# Side-chain swaps in a minibinder against a Paenibacillus DinB-like protein

The target is a DinB-like domain-containing protein from Paenibacillus.

Target sequence: MSSVSVELASYLNTHEQLVQATRGLSDEQLRWKAEPSSWSVTEVLAHLADHSIVVSFRIRDILADTKVQLPAFQQDAWVSGQHSNQGQAADSLELFRSLLHYNSLLLGRLSPAEWEKSGINFKGETVRITDIVRGFTAHVERHLAQIERVKRGAQASQAAPAASAAQASQQAAL

Starting binder: MRDRPHYSRAAQREILRQMREKVRRSGSKYLRPYRRLRAAFRRGDPSAEIDAILQEAAREIGDATLGDLIFL

The predicted pose of the binder on its target:
């Protein structure tokens, strides 16, 4: 199995990882925010769908030889400007899945030489298509860790009135 | 082997712009990494030093989007 085949398989698996990470969460848990300034699970999922849109452009610009600098994208501004916490996590997951599928068809047509084609990212670094696909998977993994932390906070907050009473009993022996 | 790469001026402005938004929207926890990044850019530090500041802040704050500024 080539390293390209492994990278594409890992890329395609990211949707299932997100589905598993968010399975069983209620709408309230999906929209829960630890602070007004922190992202909910819904907002993280919207961000991941938006990132897939951006990555889709980057891959296509490299293949088209446009020579444009591959952009950083406006993470907080996109999430807030789109009112992402008013959306549906399921819609973001569906777009994410659909883009994975569409892009995998494109990537599956590439020769080994085309996988090595490159552009210049916003940091001024040369990045190959293979680096972009690997980076996509790593990006999802970082946000899966974030989702886990937010999910645990949301679950604890919904148990908090009962858990606080139980914790007070344990601490105070009331 | 390439010499130590540096962020382009456009990338520097975009990183600092996003950090200013985090300070404005999310408060003082982002102020220290913002100031560190600004100082590092003024010194002309290589991208590795910038990335280290971002990675440390991402871990300490628990905000993975700071890591996104490093990677695609």
């Amino acid at each position: 199995m080539s390293s390209v085949s492994v990278e594409l398989a890992s890329y395609l698996n990211t949707h299932e990882q997100l589905v598993q990470a968010t399975r069983g969460l209620s709408d309230e848990q999906l929209r829960w925010k630890a602070e007004p300034s922190s992202w909910s699970v819904t907002e993280v999922l919207a961000h991941l769908a938006d990132h897939s849109i951006v990555v889709s452009f980057r891959i296509r610009d490299i293949l088209a030889d446009t020579k444009v600098q591959l952009p950083a994208f406006q993470q907080d501004a996109w999430v807030s400007g789109q009112h992402s916490n008013q959306g549906q996590a399921a819609d973001s997951l569906e777009l994410f899945r659909s883009l994975l599928h569409y892009n995998s068809l494109l990537l599956g047509r590439l020769s080994p030489a085309e996988w090595e084609k490159s552009g210049i990212n916003f940091k001024g670094e040369t990045v190959r298509i293979t680096d972009i696909v690997r980076g996509f998977t790593a990006h999802v993994e970082r946000h899966l860790a974030q989702i886990e932390r937010v999910k645990r906070g949301a679950q604890a907050s919904q148990a908090a009135p009962a858990a606080s009473a139980a914790q007070a009993s344990q601490q105070a022996a009331l | 082997m390439r010499d130590r790469p540096h962020y382009s001026r456009a990338a520097q402005r975009e990183i600092l712009r996003q950090m200013r938004e985090k300070v404005r929207r999310s408060g003082s926890k982002y102020l220290r990494p913002y100031r560190r990044l600004r100082a590092a850019f003024r010194r002309g530090d290589p991208s590795a030093e910038i990335d280290a500041i971002l990675q440390e802040a991402a871990r300490e704050i628990g905000d993975a989007t700071l890591g996104d500024l490093i990677f695609l």

All structures and binding outcomes described here are computed predictions, not laboratory measurements.

## 1. S8E and K22Y

With S8E in a binder loop and K22Y in helix 1, predicted binding is much weaker than for the starting design, which remains the current lead. Ser8 only grazes target Phe122 and Lys123, whereas Lys22 forms a salt bridge with target Asp76. Tyrosine cannot supply that charge, a plausible cost, but the variant has no reliable pose and the two swaps cannot be separated.

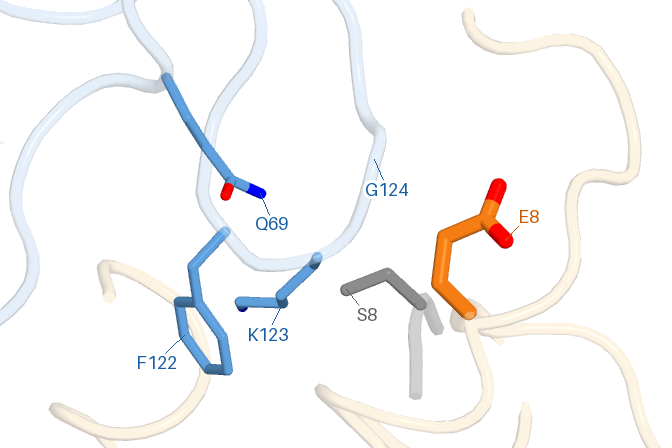
S8E near target Phe122 and Lys123, with the old side chain in gray, the new one in orange and target residues in blue. Each close-up shows one of several predicted models, with close polar atoms joined by dashes; a bond that most other predictions lack is treated as absent in the text.

## 2. A11K

The helix 1 swap A11K is predicted to destabilize the complex severely. Ala11 rests against target Phe122 and Lys123, so a long, positive side chain may crowd the site and repel Lys123. The model cannot place this variant with confidence.

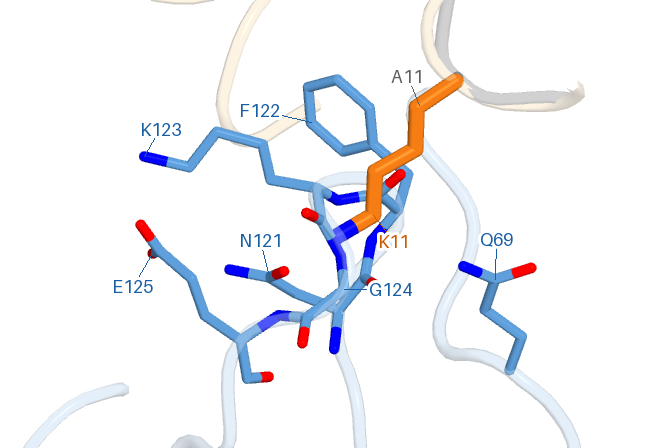
A11K overlaid on the current lead's pose, near target Phe122 and Lys123.

## 3. L69I

L69I, in helix 4, leaves predicted binding about the same and is not kept. Leu69 brushes target Gln75 and Lys123, and isoleucine adds slight contact with Phe122. Hydrogen bonds from binder Glu14, Gln18 and Gly62 disappear without an evident penalty, which the contacts leave unexplained.

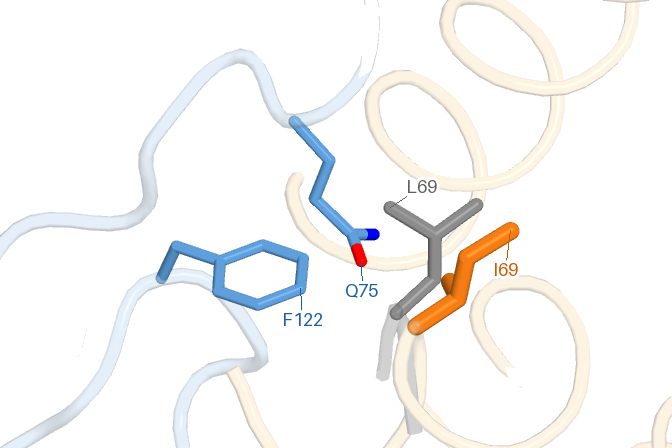
L69I beside target Gln75 and Phe122.

## 4. Y7E and D68E

Pairing the loop swap Y7E with D68E in helix 4 puts the variant far behind in the prediction. In the current lead, Tyr7 lies against target Lys123, while Asp68 hydrogen-bonds to target His139 and His143 and forms a salt bridge with Arg142. Losing the ring or lengthening the acid could each disrupt these contacts, but no dependable pose emerges to show how.

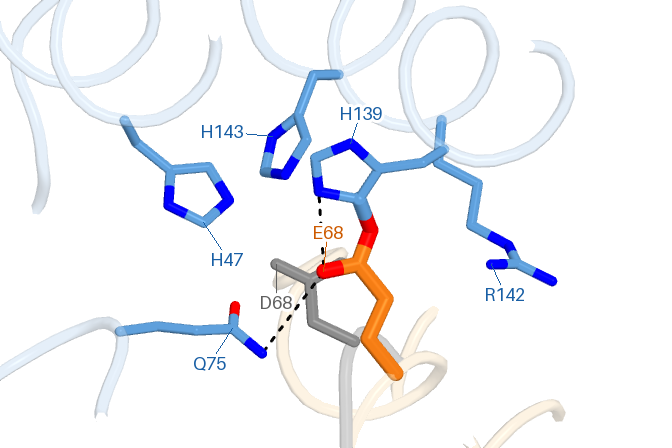
D68E among target Gln75, His139, Arg142 and His143.

## 5. R25K and L69V

The variant carrying R25K in helix 1 and L69V is expected to be a weaker binder. Both original residues make only light contact, Arg25 with target Ser37, Asp76, Ala77 and Ser80, and Leu69 with Gln75 and Lys123. The variant's placement is uncertain, and such marginal contacts do not explain the decline.

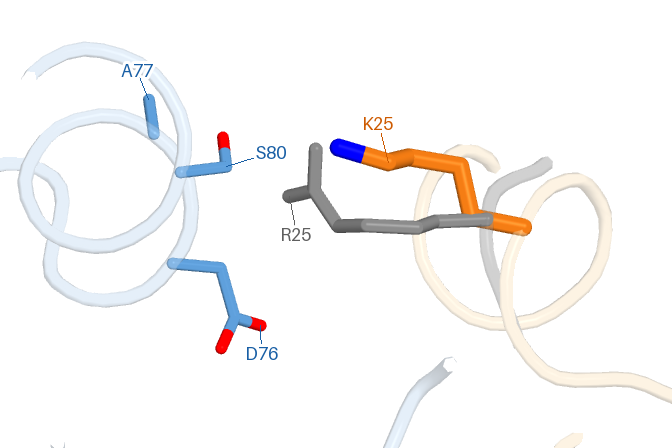
R25K near target Asp76, Ala77 and Ser80.

## 6. A11F and D68E

When A11F accompanies D68E, the modelled interface deteriorates. Phenylalanine may be too bulky for the space beside target Phe122, and glutamate may overreach the histidines that Asp68 engages. Neither idea can be checked without a trustworthy pose, and the starting design is still the current lead.

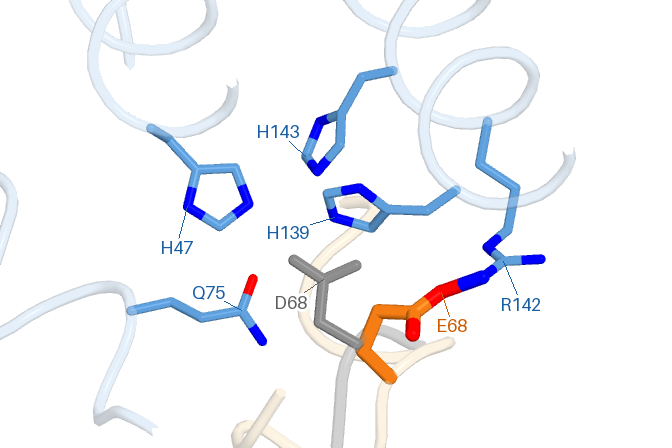
D68E facing target His47, His139, Arg142 and His143.

## 7. A64P

A64P is predicted to stabilize the complex, and this variant becomes the current lead. Proline sits against the same target residues as alanine: Arg142, His143 and Gln146. Elsewhere, binder Tyr7 gains a hydrogen bond to target Lys123, and binder Leu72 settles against target Ala72 and Lys123. Proline often suits the first turn of a helix, so it may help by stiffening the start of helix 4.

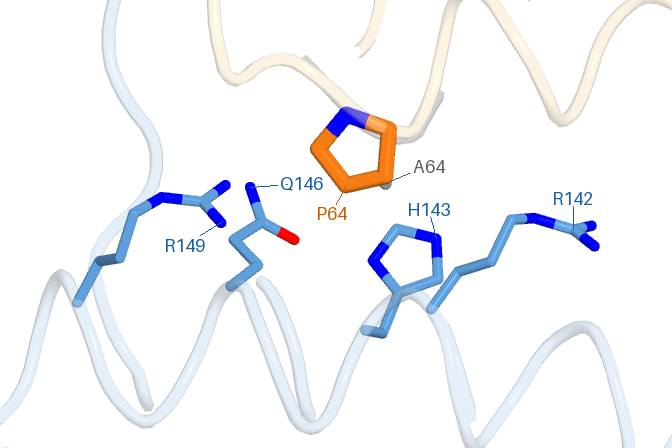
A64P against target Arg142, His143 and Gln146.

## 8. R25K

On its own, R25K makes little difference to predicted binding and is not adopted. Either basic side chain just skims target Ser37 and Ser80. Binder Leu72 trades its packing on Lys123 for a backbone hydrogen bond with target Phe73. This tolerance points to L69V as the likelier liability in variant 5, although the lead has changed since then.

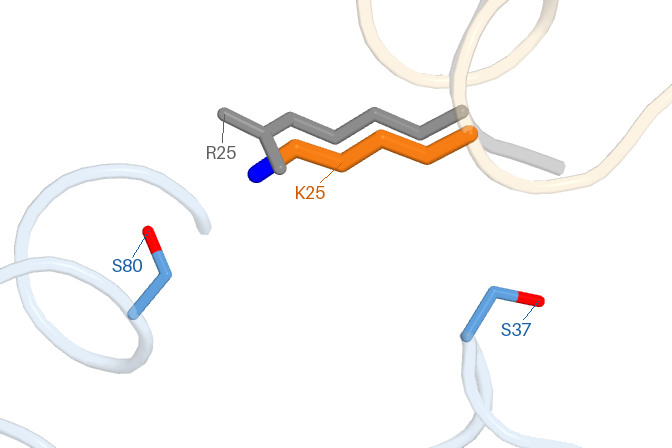
R25K near target Ser37 and Ser80.

## 9. Q18D and L69A

Q18D in helix 1, together with L69A, yields much weaker predicted binding. Gln18 hydrogen-bonds to the backbone of target Phe73, a bond that the shorter, charged aspartate may be unable to make. Alanine also removes most of the hydrophobic bulk at binder position 69. The pose is unresolved, and either swap could be responsible.

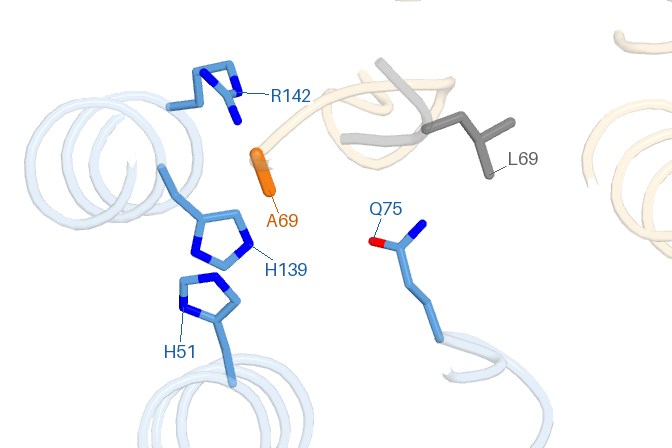
L69A overlaid on the current lead's pose, near target His51, Gln75, His139 and Arg142.

## 10. R17H

The helix 1 variant R17H comes out far behind in the prediction. Arg17 hydrogen-bonds to target Gln74, and histidine, being shorter and mostly uncharged, probably cannot reproduce that interaction. No reliable arrangement of the complex is found.

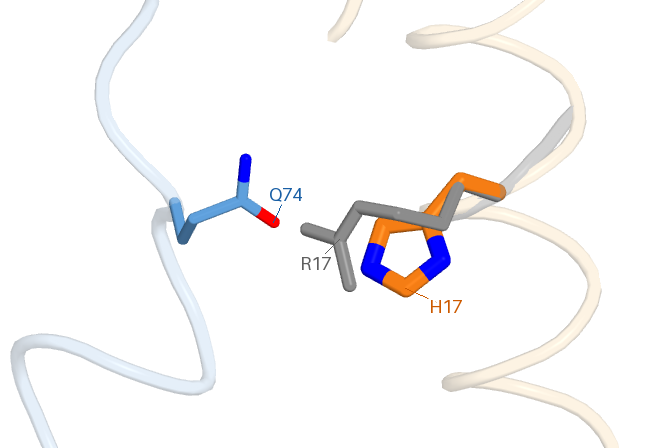
R17H overlaid on the current lead's pose, beside target Gln74.

## 11. P5R

Introducing P5R into the N-terminal loop is predicted to destabilize the complex. Pro5 has no lasting target contact, and arginine only grazes target Glu125. Binder Tyr7 loses its hydrogen bond to Lys123, while binder Leu72 shifts from target Ala72 and Lys123 to Phe73. The cost may therefore be indirect, arising from contacts particular to this lead.

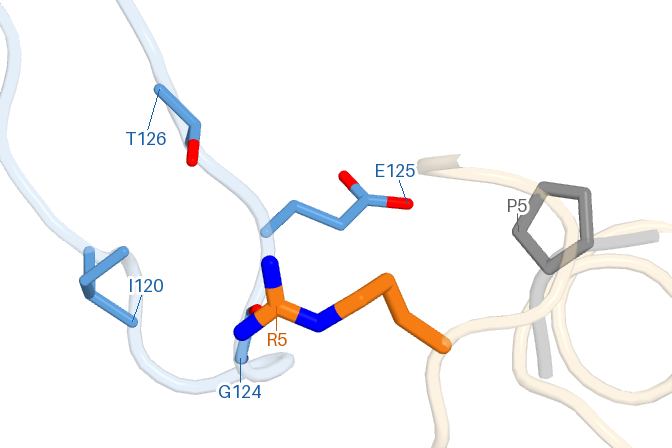
P5R near target Gly124, Glu125 and Thr126.

## 12. A11G and L72D

With A11G and the C-terminal swap L72D, the modelled interface improves greatly, and both are carried forward in the current lead. Gly11 replaces alanine's packing with a backbone-to-backbone hydrogen bond to target Phe122. Asp72 gives up leucine's contacts with target Ala72, Phe122 and Lys123 for a salt bridge with Arg58.

Binder Tyr7 loses its hydrogen bond to Lys123 but meets target Glu125, Ser8 bonds to the Lys123 backbone, and Glu14 packs against target Ala72. Closer backbone approach and charge pairing are both plausible benefits, but their shares are unknown.

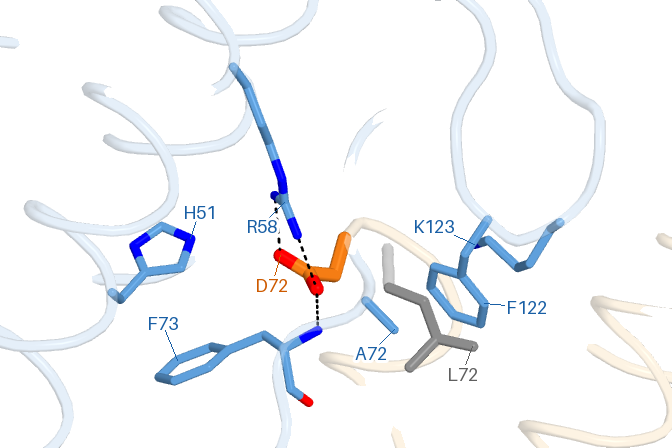
L72D near target Arg58, Ala72, Phe122 and Lys123.

## 13. E14D and I70M

Combining E14D in helix 1 with I70M in helix 4 is expected to give a much weaker binder. Asp14 keeps the hydrogen bond to target Gln74 but loses glutamate's packing against Ala72 and Phe122. Met70 preserves isoleucine's backbone bond to target Lys123, while binder Tyr7, Ser8 and Ile15 shift their contacts toward Phe122. The shortened acid is a reasonable suspect, though I70M may contribute.

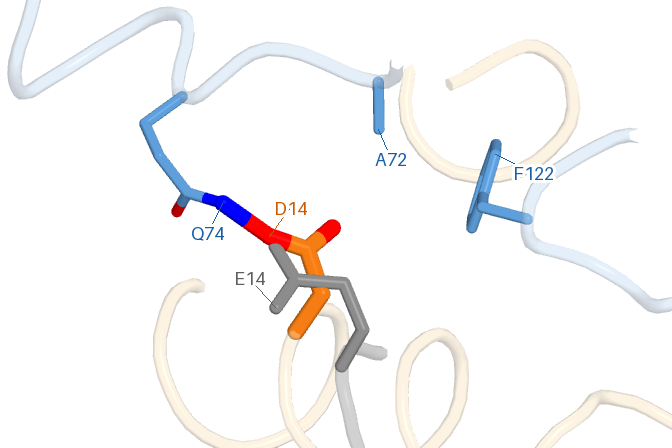
E14D beside target Ala72, Gln74 and Phe122.

## 14. A10F

Predicted binding is essentially unchanged by A10F in helix 1, so the current lead stands. Alanine scarcely reaches target Phe122, whereas phenylalanine lies against both Phe122 and Gln69, and binder Ser8 gains a bond to the Phe122 backbone. There seems to be room for a ring here, but little reward for it.

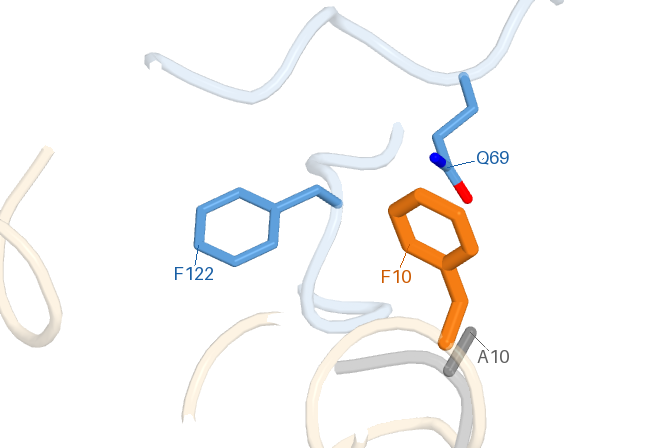
A10F next to target Gln69 and Phe122.

## 15. P5R

Applied to the current lead, P5R comes out about level in the prediction and is not kept. Neither proline nor arginine makes sustained contact with the target. The Tyr7 hydrogen bond and Leu72 packing lost in variant 11 are already absent, which may explain the different result.

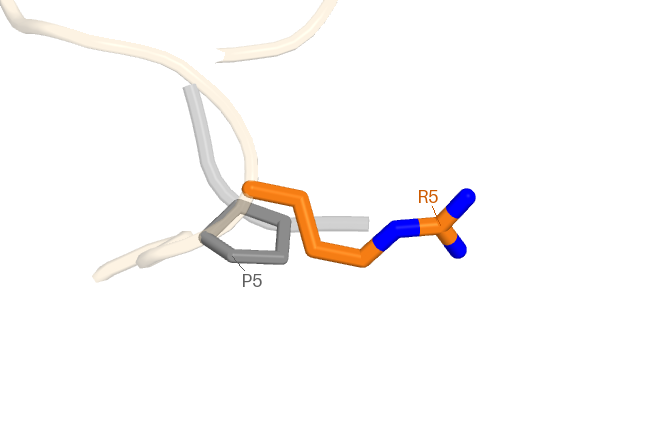
P5R, with no target residue close enough to be drawn.

## 16. G67A

With G67A in helix 4, predicted binding is stronger, and the variant takes over as the current lead. Both residues touch target Arg142 only lightly, so the contacts do not account for the gain. Alanine favors helices more than glycine does and may steady the turn that presents binder Asp68.

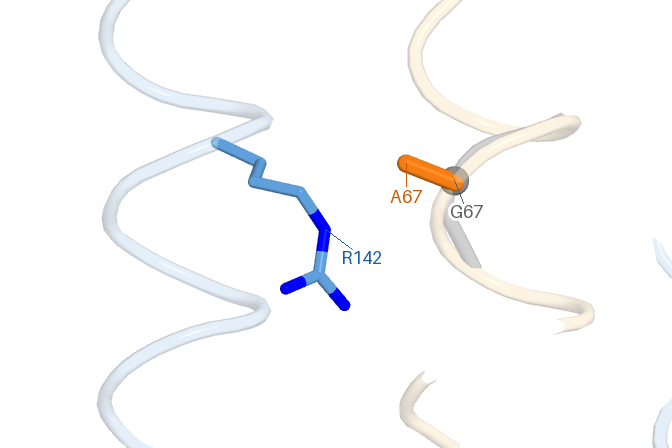
G67A beside target Arg142.

## 17. E14R

The charge reversal E14R is predicted to destabilize the complex substantially and is not retained. Arg14 still lies against target Ala72 and Phe122, but hydrogen-bonds to the Phe73 backbone instead of Gln74. Binder Arg17 also loses its bond to Gln74, and Tyr7 and Ile15 lose packing on target Glu125 and Lys123, respectively. New bonds to target Asp76 and Ser37 apparently do not make up for these losses.

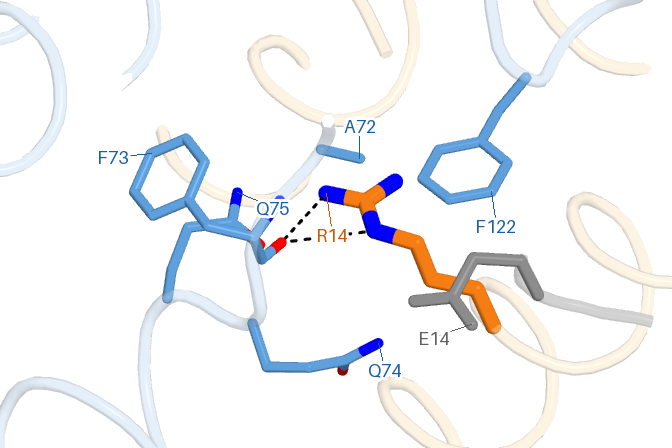
E14R among target Ala72, Phe73, Gln74 and Phe122.

## The final design and what the predictions favor

The best design is variant 16, which carries A11G, A64P, G67A and L72D. It is expected to be a much stronger binder than the starting design, and its interface is modelled with confidence.

Final binder: MRDRPHYSRAGQREILRQMREKVRRSGSKYLRPYRRLRAAFRRGDPSAEIDAILQEAAREIGDPTLADLIFD

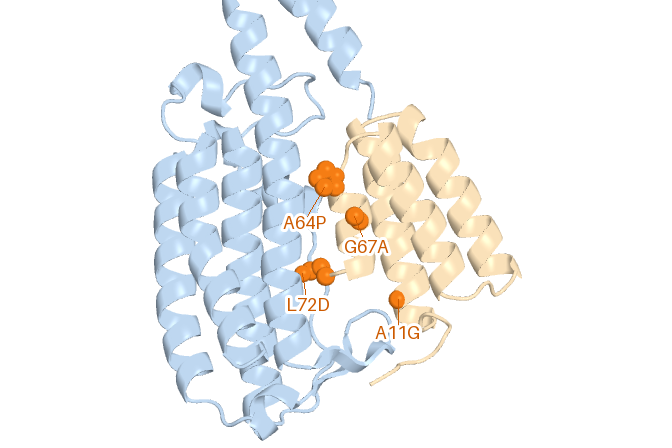
The final complex, with the target in pale blue, the binder in pale orange and the side chains that differ from the start as orange spheres.

Along helix 1, the predictions favor a close approach to target Phe122 and Lys123, with Gly11 bonding through its backbone and Tyr7, Ser8 and Ile15 in support. Target Gln74 appears to want long polar partners, supplied by binder Glu14 and Arg17, while Gln18 bonds to the Phe73 backbone. Binder Lys22 and Lys29 complement target Asp76 and Glu35.

In helix 4, the predictions favor Pro64 and Ala67, probably for rigidity, and a short acid at position 68 facing target His139, Arg142 and His143. Binder Thr65 packs against target Trp39 and Gln75, and a terminal aspartate pairs with target Arg58. The preferences for Gly11, Asp68 and Asp72 rest on paired swaps only.

The clearest swaps to avoid are lysine at binder position 11, arginine at 14 and histidine at 17. Shrinking Glu14 or Leu69 and lengthening Asp68 also look unfavorable, though less certainly, and the swaps tried at positions 5, 10 and 25 bring no predicted gain.